# Minibinder mutations against a peptidase S26 domain

The target was a Peptidase S26 domain-containing protein from Pentapetalae, and the binder was a 91-residue minibinder.

Target sequence: MQVLGPSMLPTLNITGDVVLVEHLSHRIGKLGSGDLVLVRSPLDPNRTLTKRIVAMEGDRVTLSLDPTRSFSSRSLVVPKGHVWIQGDNLYVSRDSRHFGPLPYGLIEGKVFMRVWPPNSFGLLG

Starting binder sequence: MDEEELEEVLEELKEMYIRAIRLAVAVSKRLGEAELYIVPSDDLSDEEVARIGNVLAEAVREVKREYGDKVTIRLRPEGPNVYKVTVRWRQ

Here is the predicted structure of the unmutated complex.
Amino acid sequence: MQVLGPSMLPTLNITGDVVLVEHLSHRIGKLGSGDLVLVRSPLDPNRTLTKRIVAMEGDRVTLSLDPTRSFSSRSLVVPKGHVWIQGDNLYVSRDSRHFGPLPYGLIEGKVFMRVWPPNSFGLLG
Amino acid sequence: MDEEELEEVLEELKEMYIRAIRLAVAVSKRLGEAELYIVPSDDLSDEEVARIGNVLAEAVREVKREYGDKVTIRLRPEGPNVYKVTVRWRQ
């Protein structure tokens, strides 16, 4: 593996994900919580995102309106035909915390392998 | 702006894409086909996305040279912010 240390990679934050995708599971309803998926952005239909399903239809999600105050949270039940998706970066991800539940029709594939970034990359931070 | 530093970063990126495409080749050998998606971070400029595309095209050419007639490799944009590399094993 080429060394990709933090000092050499100030632009690696812009490379995002490199993933291997299959297009069967989303068509036959075989998606679940924890799956990484390729989705069409509801905010910009020309853009494609990789996000993790954190909740399925019928599940309750809790939204923290202020992460420093527990009484400021709200919850909702994910509607039929929708999933709740989140990116791994809490502070820069535009996901269901921004645009709410994602319709199933915007899921375009399931990631079965993440090639980049590697899991051990963040240990230098 | 250090041009030497930029070239090093772009070369590192190309090497990472070469390794990713080689992995897609290995998957295609077992499954017949592999689809690799390169999904840049949210909110990248069009120029940054285009620069990624150029580096990726170089990486595809290197892997094509490496494997010759054993594979078909196609690179295409999937809208303005995503690239798809499709690898088919031809054995």

The site centred on the target's strand from D17 to V21. In the starting design, the binder's first strand paired with it, while the binder's first helix lay against a neighbouring hydrophobic face. All structures and binding outcomes here were computed predictions, with nothing measured in an assay.

Each round mutated the incumbent, the leading design at that point, and was compared with it. Residues belong to the binder unless marked as the target's.

## Round 1: A24→P + S41→I

Within the binder, A24→P + S41→I greatly decreased predicted affinity for the target. The variant could not be placed reliably, and the starting design stayed. A24, in the first helix, had grazed target L20, while loop residue S41 had hydrogen-bonded to the backbone of target N13. Proline disrupts helices and isoleucine has no hydrogen-bonding side chain, so either could have been responsible.

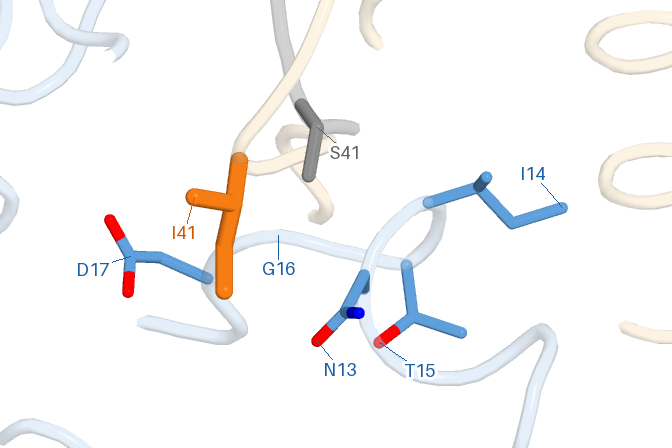
S41→I near target N13, I14 and T15, with the variant laid onto the earlier design's pose, the old side chain in gray, the new one in orange and target residues in blue. In every panel, a dashed line is a polar contact in that particular model; the description keeps to bonds found in a majority of the models.

## Round 2: M16→L + S41→N

With M16→L + S41→N, binding was likely to be better, and this variant became the incumbent. In the first helix, L16 kept methionine's contact with target W116 but gave up target V18. N41 hydrogen-bonded to the backbone of target L12 as well as N13, plausibly because its amide reached farther than serine's hydroxyl. E12 also gained a hydrogen bond to target T11, and V27 met target F112. Neither mutation was tested alone.

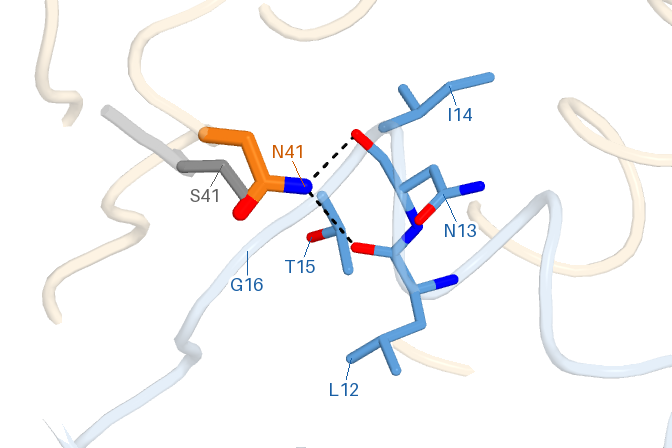
S41→N beside target L12, N13 and I14.

## Round 3: L13→V

Predicted binding with L13→V held, and the incumbent was kept. Either side chain at this first-helix position rested against target T15, and L16 joined that contact in the variant, perhaps compensating for the smaller valine. Y17 lost a hydrogen bond to target T15, and N81 lost its contacts with target R47 and T48, without an evident net cost.

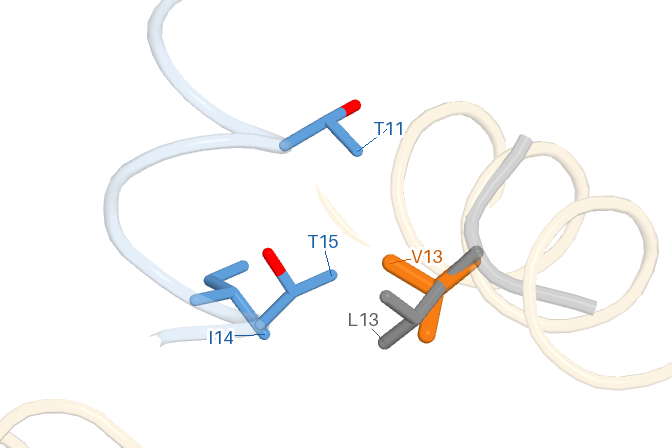
L13→V near target T11, I14 and T15.

## Round 4: L36→H + N81→S

L36→H + N81→S sent predicted binding far below the incumbent's. No dependable complex emerged. L36, on the pairing strand, had nestled against target V18 and L20, a greasy setting probably ill suited to polar histidine. Loop residue N81 had touched target R47 and hydrogen-bonded to the backbone of target T48. The two effects could not be separated.

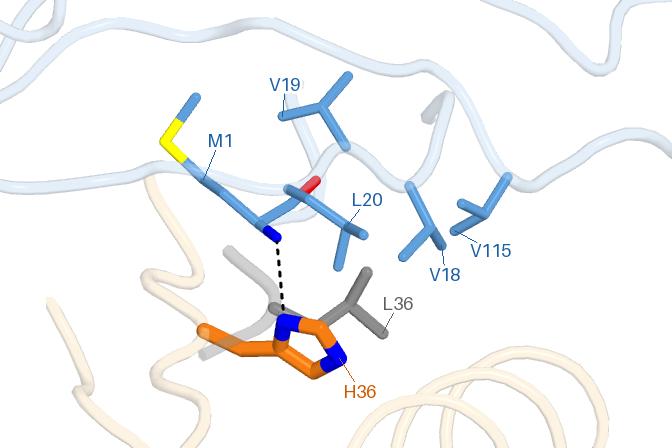
L36→H among target V18, L20 and V115.

## Round 5: L23→E + Y37→F

With L23→E + Y37→F, the binder was expected to bind far less avidly, and its position on the target was uncertain. L23, in the first helix, had lain against target L20 and M113, where a carboxylate would probably be costly to bury. Y37, on the pairing strand, had covered target V21, H23 and L38. Phenylalanine kept the ring but lacked the hydroxyl, and its share of the loss was unknown.

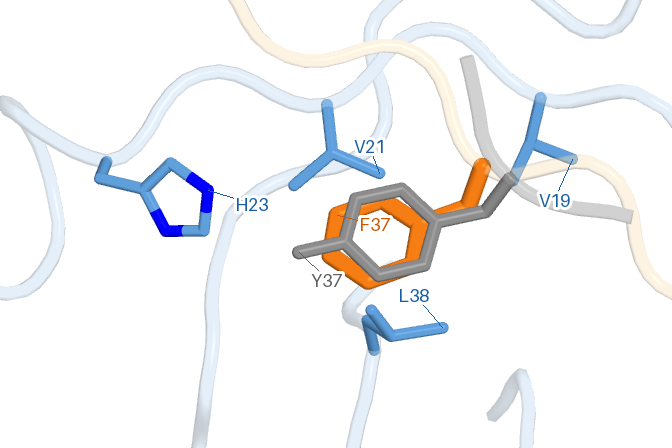
Y37→F beside target V21, H23 and L38.

## Round 6: P40→L

The P40→L mutation increased the binder's predicted affinity and was carried forward. At the end of the pairing strand, both residues only brushed target T15 and G16, and proline had also grazed target I14. V9 shifted from target P10 to T11. These contacts did not explain the gain, though removing proline's backbone constraint may have let the strand settle more comfortably.

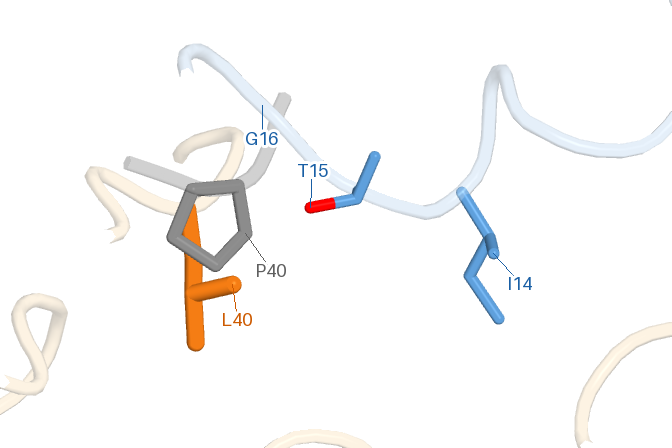
P40→L near target I14, T15 and G16.

## Round 7: E12→A + V39→T

Once E12→A + V39→T was made, binding was likely to be much poorer. In the first helix, alanine lost E12's hydrogen bond to target T11 and only skimmed target M8 and L12. On the strand, T39 kept the backbone pairing with target D17 and added a hydrogen bond to that backbone, while N81 lost its bond to target T48. The added polar contact evidently did not offset the pair's costs.

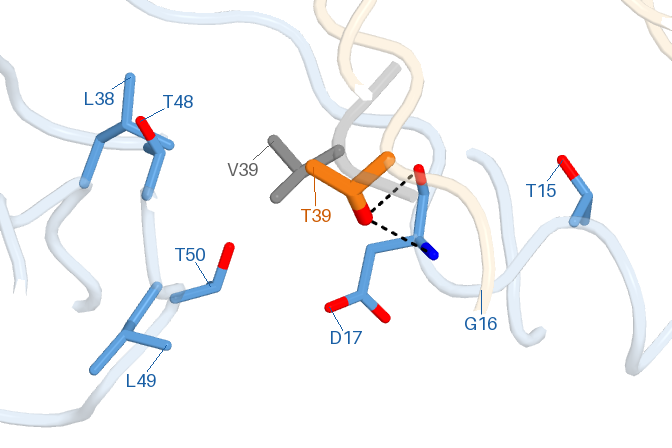
V39→T near target D17, T48 and T50.

## Round 8: E15→P + Y37→N

Modelled binding with E15→P + Y37→N worsened sharply. Position 15 had no persistent target contact in either form, but proline there could have distorted the first helix. N37 preserved the backbone pairing with target V19 and the contact with target V21, yet no longer reached target H23 or L38. Helix damage, loss of the ring, or both could have accounted for the result.

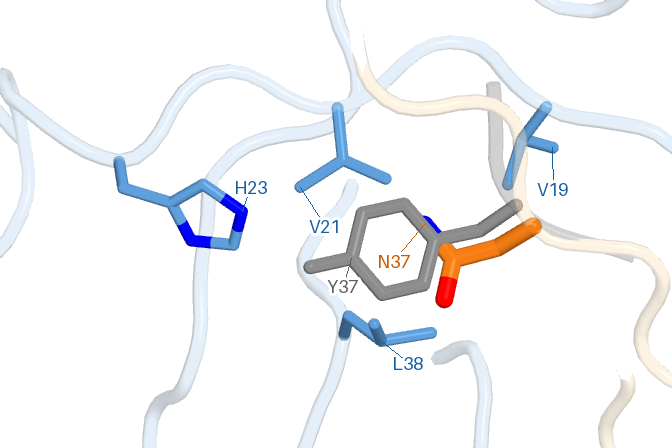
Y37→N beside target V19, V21, H23 and L38.

## Round 9: A34→I + D42→E

A34→I + D42→E left predicted binding far down against the incumbent. On the pairing strand, A34 had only grazed target L20, whereas isoleucine pressed against target L20, V21 and E22. Loop residue 42 remained marginal, brushing target R47 and, as glutamate, target R94 too. The contacts gave no clear cause, although the branched isoleucine might have crowded the strand pairing.

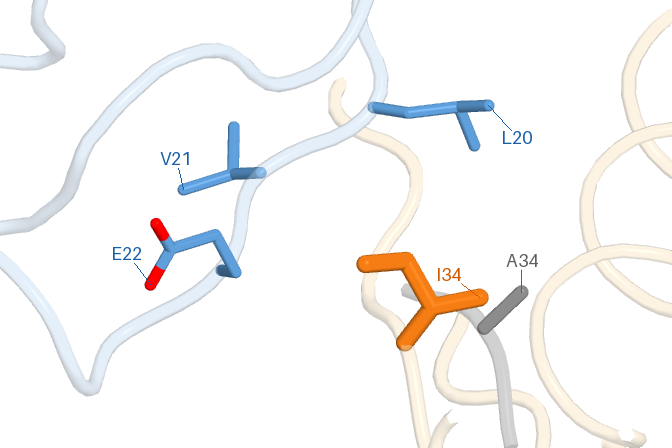
A34→I against target L20, V21 and E22.

## Round 10: V27→A

With V27→A, the binder was predicted to hold the target much less tightly. Alanine still touched target F112 from the first helix, but the surroundings rearranged: L31 reached target F112, and L23 moved from target L20 to V115. Valine's bulk may have been needed to fill this hydrophobic space and seat the helix.

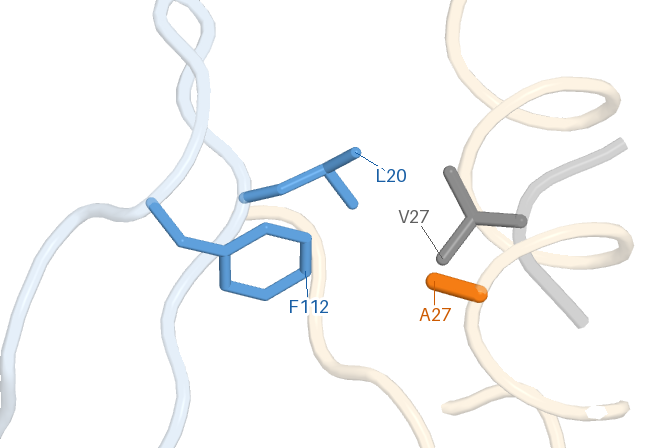
V27→A near target L20 and F112.

## Round 11: Y37→W

The Y37→W change decreased the binder's computed affinity. Tryptophan retained the backbone pairing with target V19 and still covered target V21 and L38, but lost tyrosine's contact and hydrogen bond with target H23. Y17 also lost its bond to target T15. Tyrosine's shape and hydroxyl seemed to suit this spot better than a larger ring.

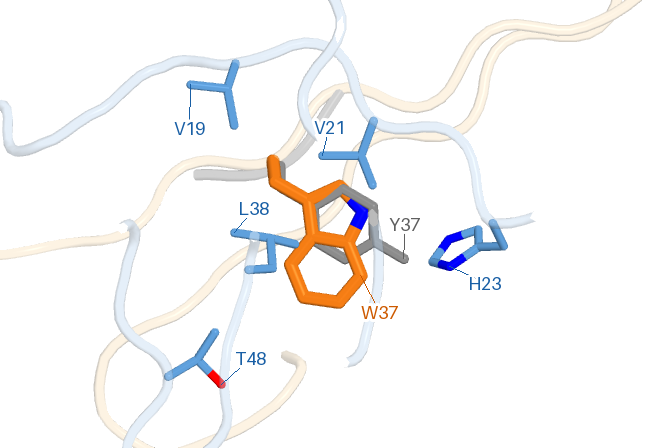
Y37→W beside target V21, H23 and L38.

## Round 12: I38→V + N41→K

Given I38→V + N41→K, binding was likely to be poorer. Strand residue 38 touched target V18 in both forms. N41 had hydrogen-bonded to the backbone of target N13 and T15 in the incumbent, whereas lysine merely leaned on target N13. N81 also lost contact with target R47. The missing hydrogen bonds were a plausible cause, though lysine was not tested alone.

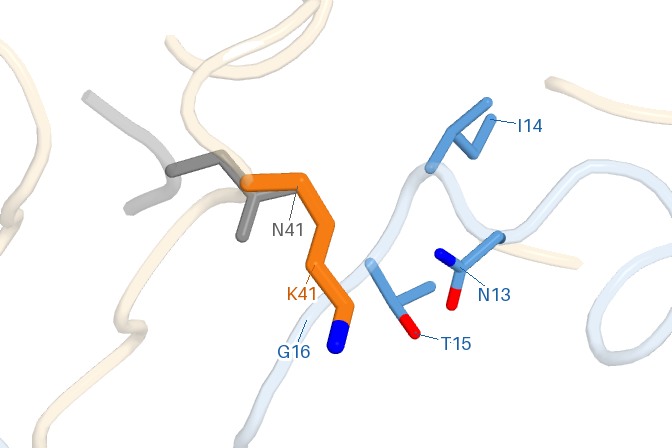
N41→K near target N13, I14 and T15.

## Round 13: E12→Y + L16→A

Predicted binding with E12→Y + L16→A worsened. Tyrosine exchanged the hydrogen bond to target T11 for contacts with target L4, W116 and F121. A16 still touched target W116, but with much less side chain, and Y17 lost its bond to target T15. The new aromatic contacts apparently did not make up for what the first helix had given up.

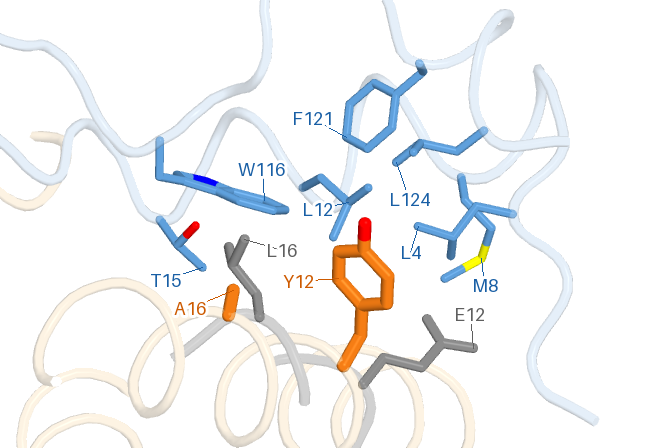
E12→Y + L16→A near target L4, W116 and F121.

## Round 14: Y17→F

Y17→F put computed binding below the incumbent's. Without its hydroxyl, this first-helix residue lost the hydrogen bond to target T15 and only glanced off target V18. That suggested a useful role for the hydroxyl, although the same bond had disappeared in round 3 without a net penalty.

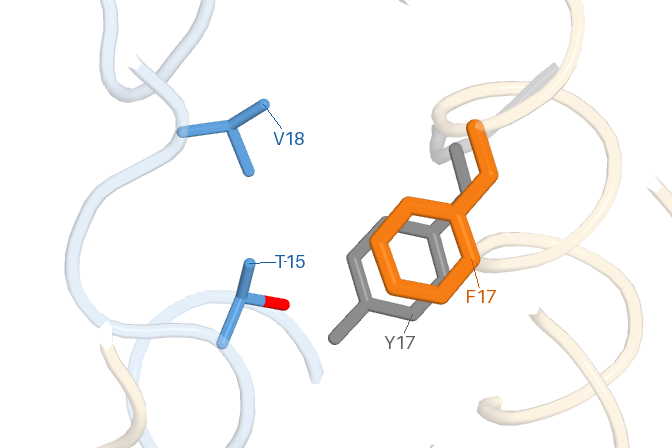
Y17→F near target T15 and V18.

## Round 15: I38→V + P80→S

With I38→V + P80→S, the binder was expected to bind more avidly, and both mutations were carried forward. V38 still met target V18. Loop residue P80 had simply rested on target N46, whereas serine hydrogen-bonded to that residue's backbone, including through its own main chain, and to target R47. Serine offers a backbone NH and a hydroxyl that proline lacks, a plausible advantage beside a polar loop, but it was never isolated. E12 also gained a hydrogen bond to target S7, while Y17 lost its bond to target T15.

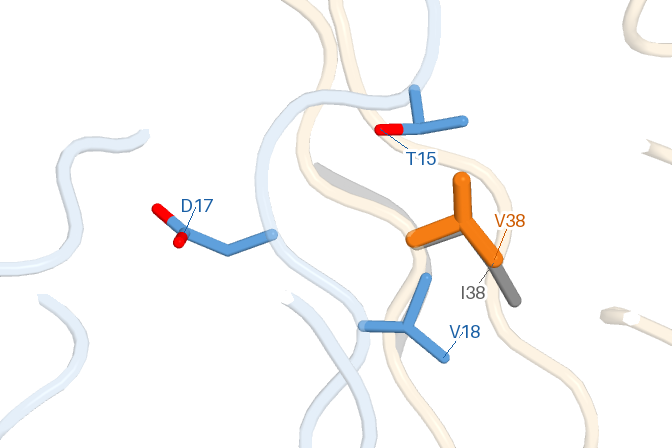
I38→V near target T15, D17 and V18.

## Round 16: N81→G

The N81→G mutation greatly decreased predicted affinity and left no trustworthy model of the complex. Asparagine had lain against target R47 and hydrogen-bonded to the backbone of target T48. Since those contacts had lapsed harmlessly in round 3, glycine may also have loosened the binder's loop.

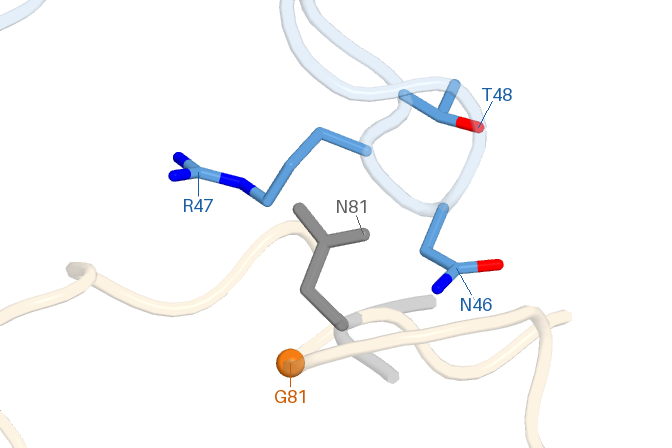
N81→G beside target N46, R47 and T48.

## Round 17: I52→F + N81→E

After I52→F + N81→E, binding was likely to be far poorer, and the binder could not be positioned with confidence. I52, in the second helix, had touched target I14, where phenylalanine may have been too bulky. Glutamate might have seemed a partner for target R47, but it lacked asparagine's side-chain hydrogen-bond donor. Neither could be singled out, though every variant that replaced N81 fared much worse.

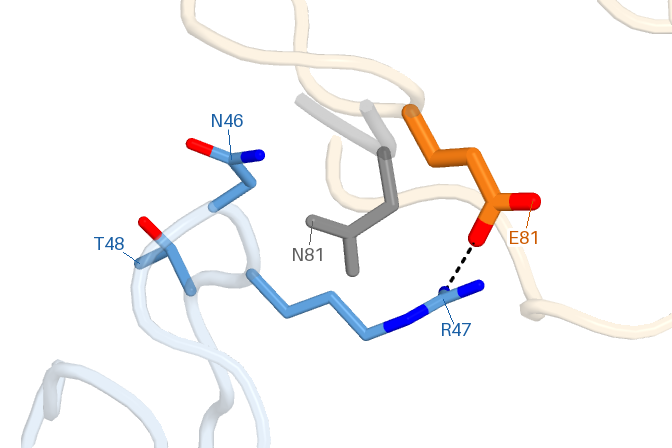
N81→E beside target N46, R47 and T48.

## Round 18: V38→I + L40→A

Modelled binding with V38→I + L40→A worsened. The restored isoleucine touched target V18 as valine had, and strand position 40 stayed at the fringe, near target T15 and R47. Y17 regained its hydrogen bond to target T15, while D42 lost contact with target R47. These small shifts did not clearly explain the decline or assign it to either mutation.

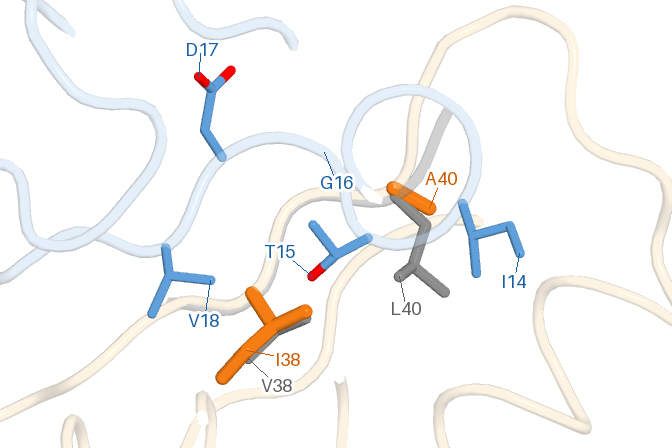
V38→I + L40→A near target T15, G16 and V18.

## The final design and the target's preferences

The best design came from round 15 and carried M16→L + I38→V + P40→L + S41→N + P80→S. Its predicted binding was far better than the starting design's, and its interface was modelled with confidence.

Final binder sequence: MDEEELEEVLEELKELYIRAIRLAVAVSKRLGEAELYVVLNDDLSDEEVARIGNVLAEAVREVKREYGDKVTIRLRPEGSNVYKVTVRWRQ

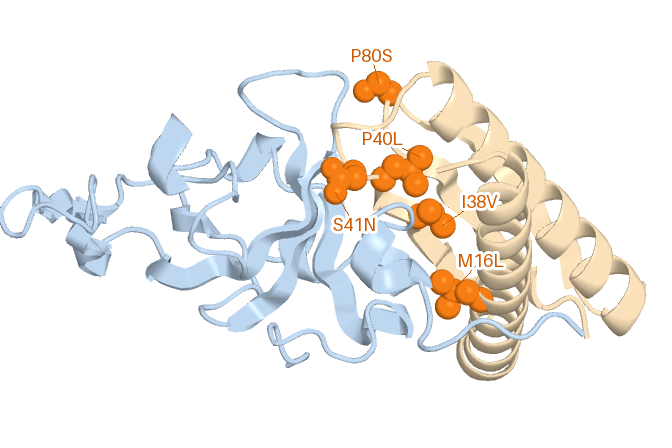
The whole final complex, with the target in pale blue, the binder in pale orange and side chains that differ from the start as orange spheres.

The predictions favored a strand whose residues 35, 37 and 39 paired with the backbone of target V21, V19 and D17. Hydrophobic L36 and V38 covered target V18 and L20, and tyrosine at 37 combined contact with target V21 and L38 with a hydrogen bond to target H23. Leucine did better than proline at 40. From the first helix, L16, L23 and V27 supplied aliphatic side chains for target W116, L20, M113 and F112, with tyrosine preferred over phenylalanine at 17.

Around that core, the predictions favored hydrogen-bonding residues: E12 near target S7, and small, neutral N41, S80 and N81 against the target's loops around N13 and N46 to T48. They weighed most directly against shrinking V27, enlarging Y37 or replacing N81 with glycine. Paired mutations also suggested avoiding prolines within the first helix, polar or charged residues on the hydrophobic face, and extra bulk at 34 or 52.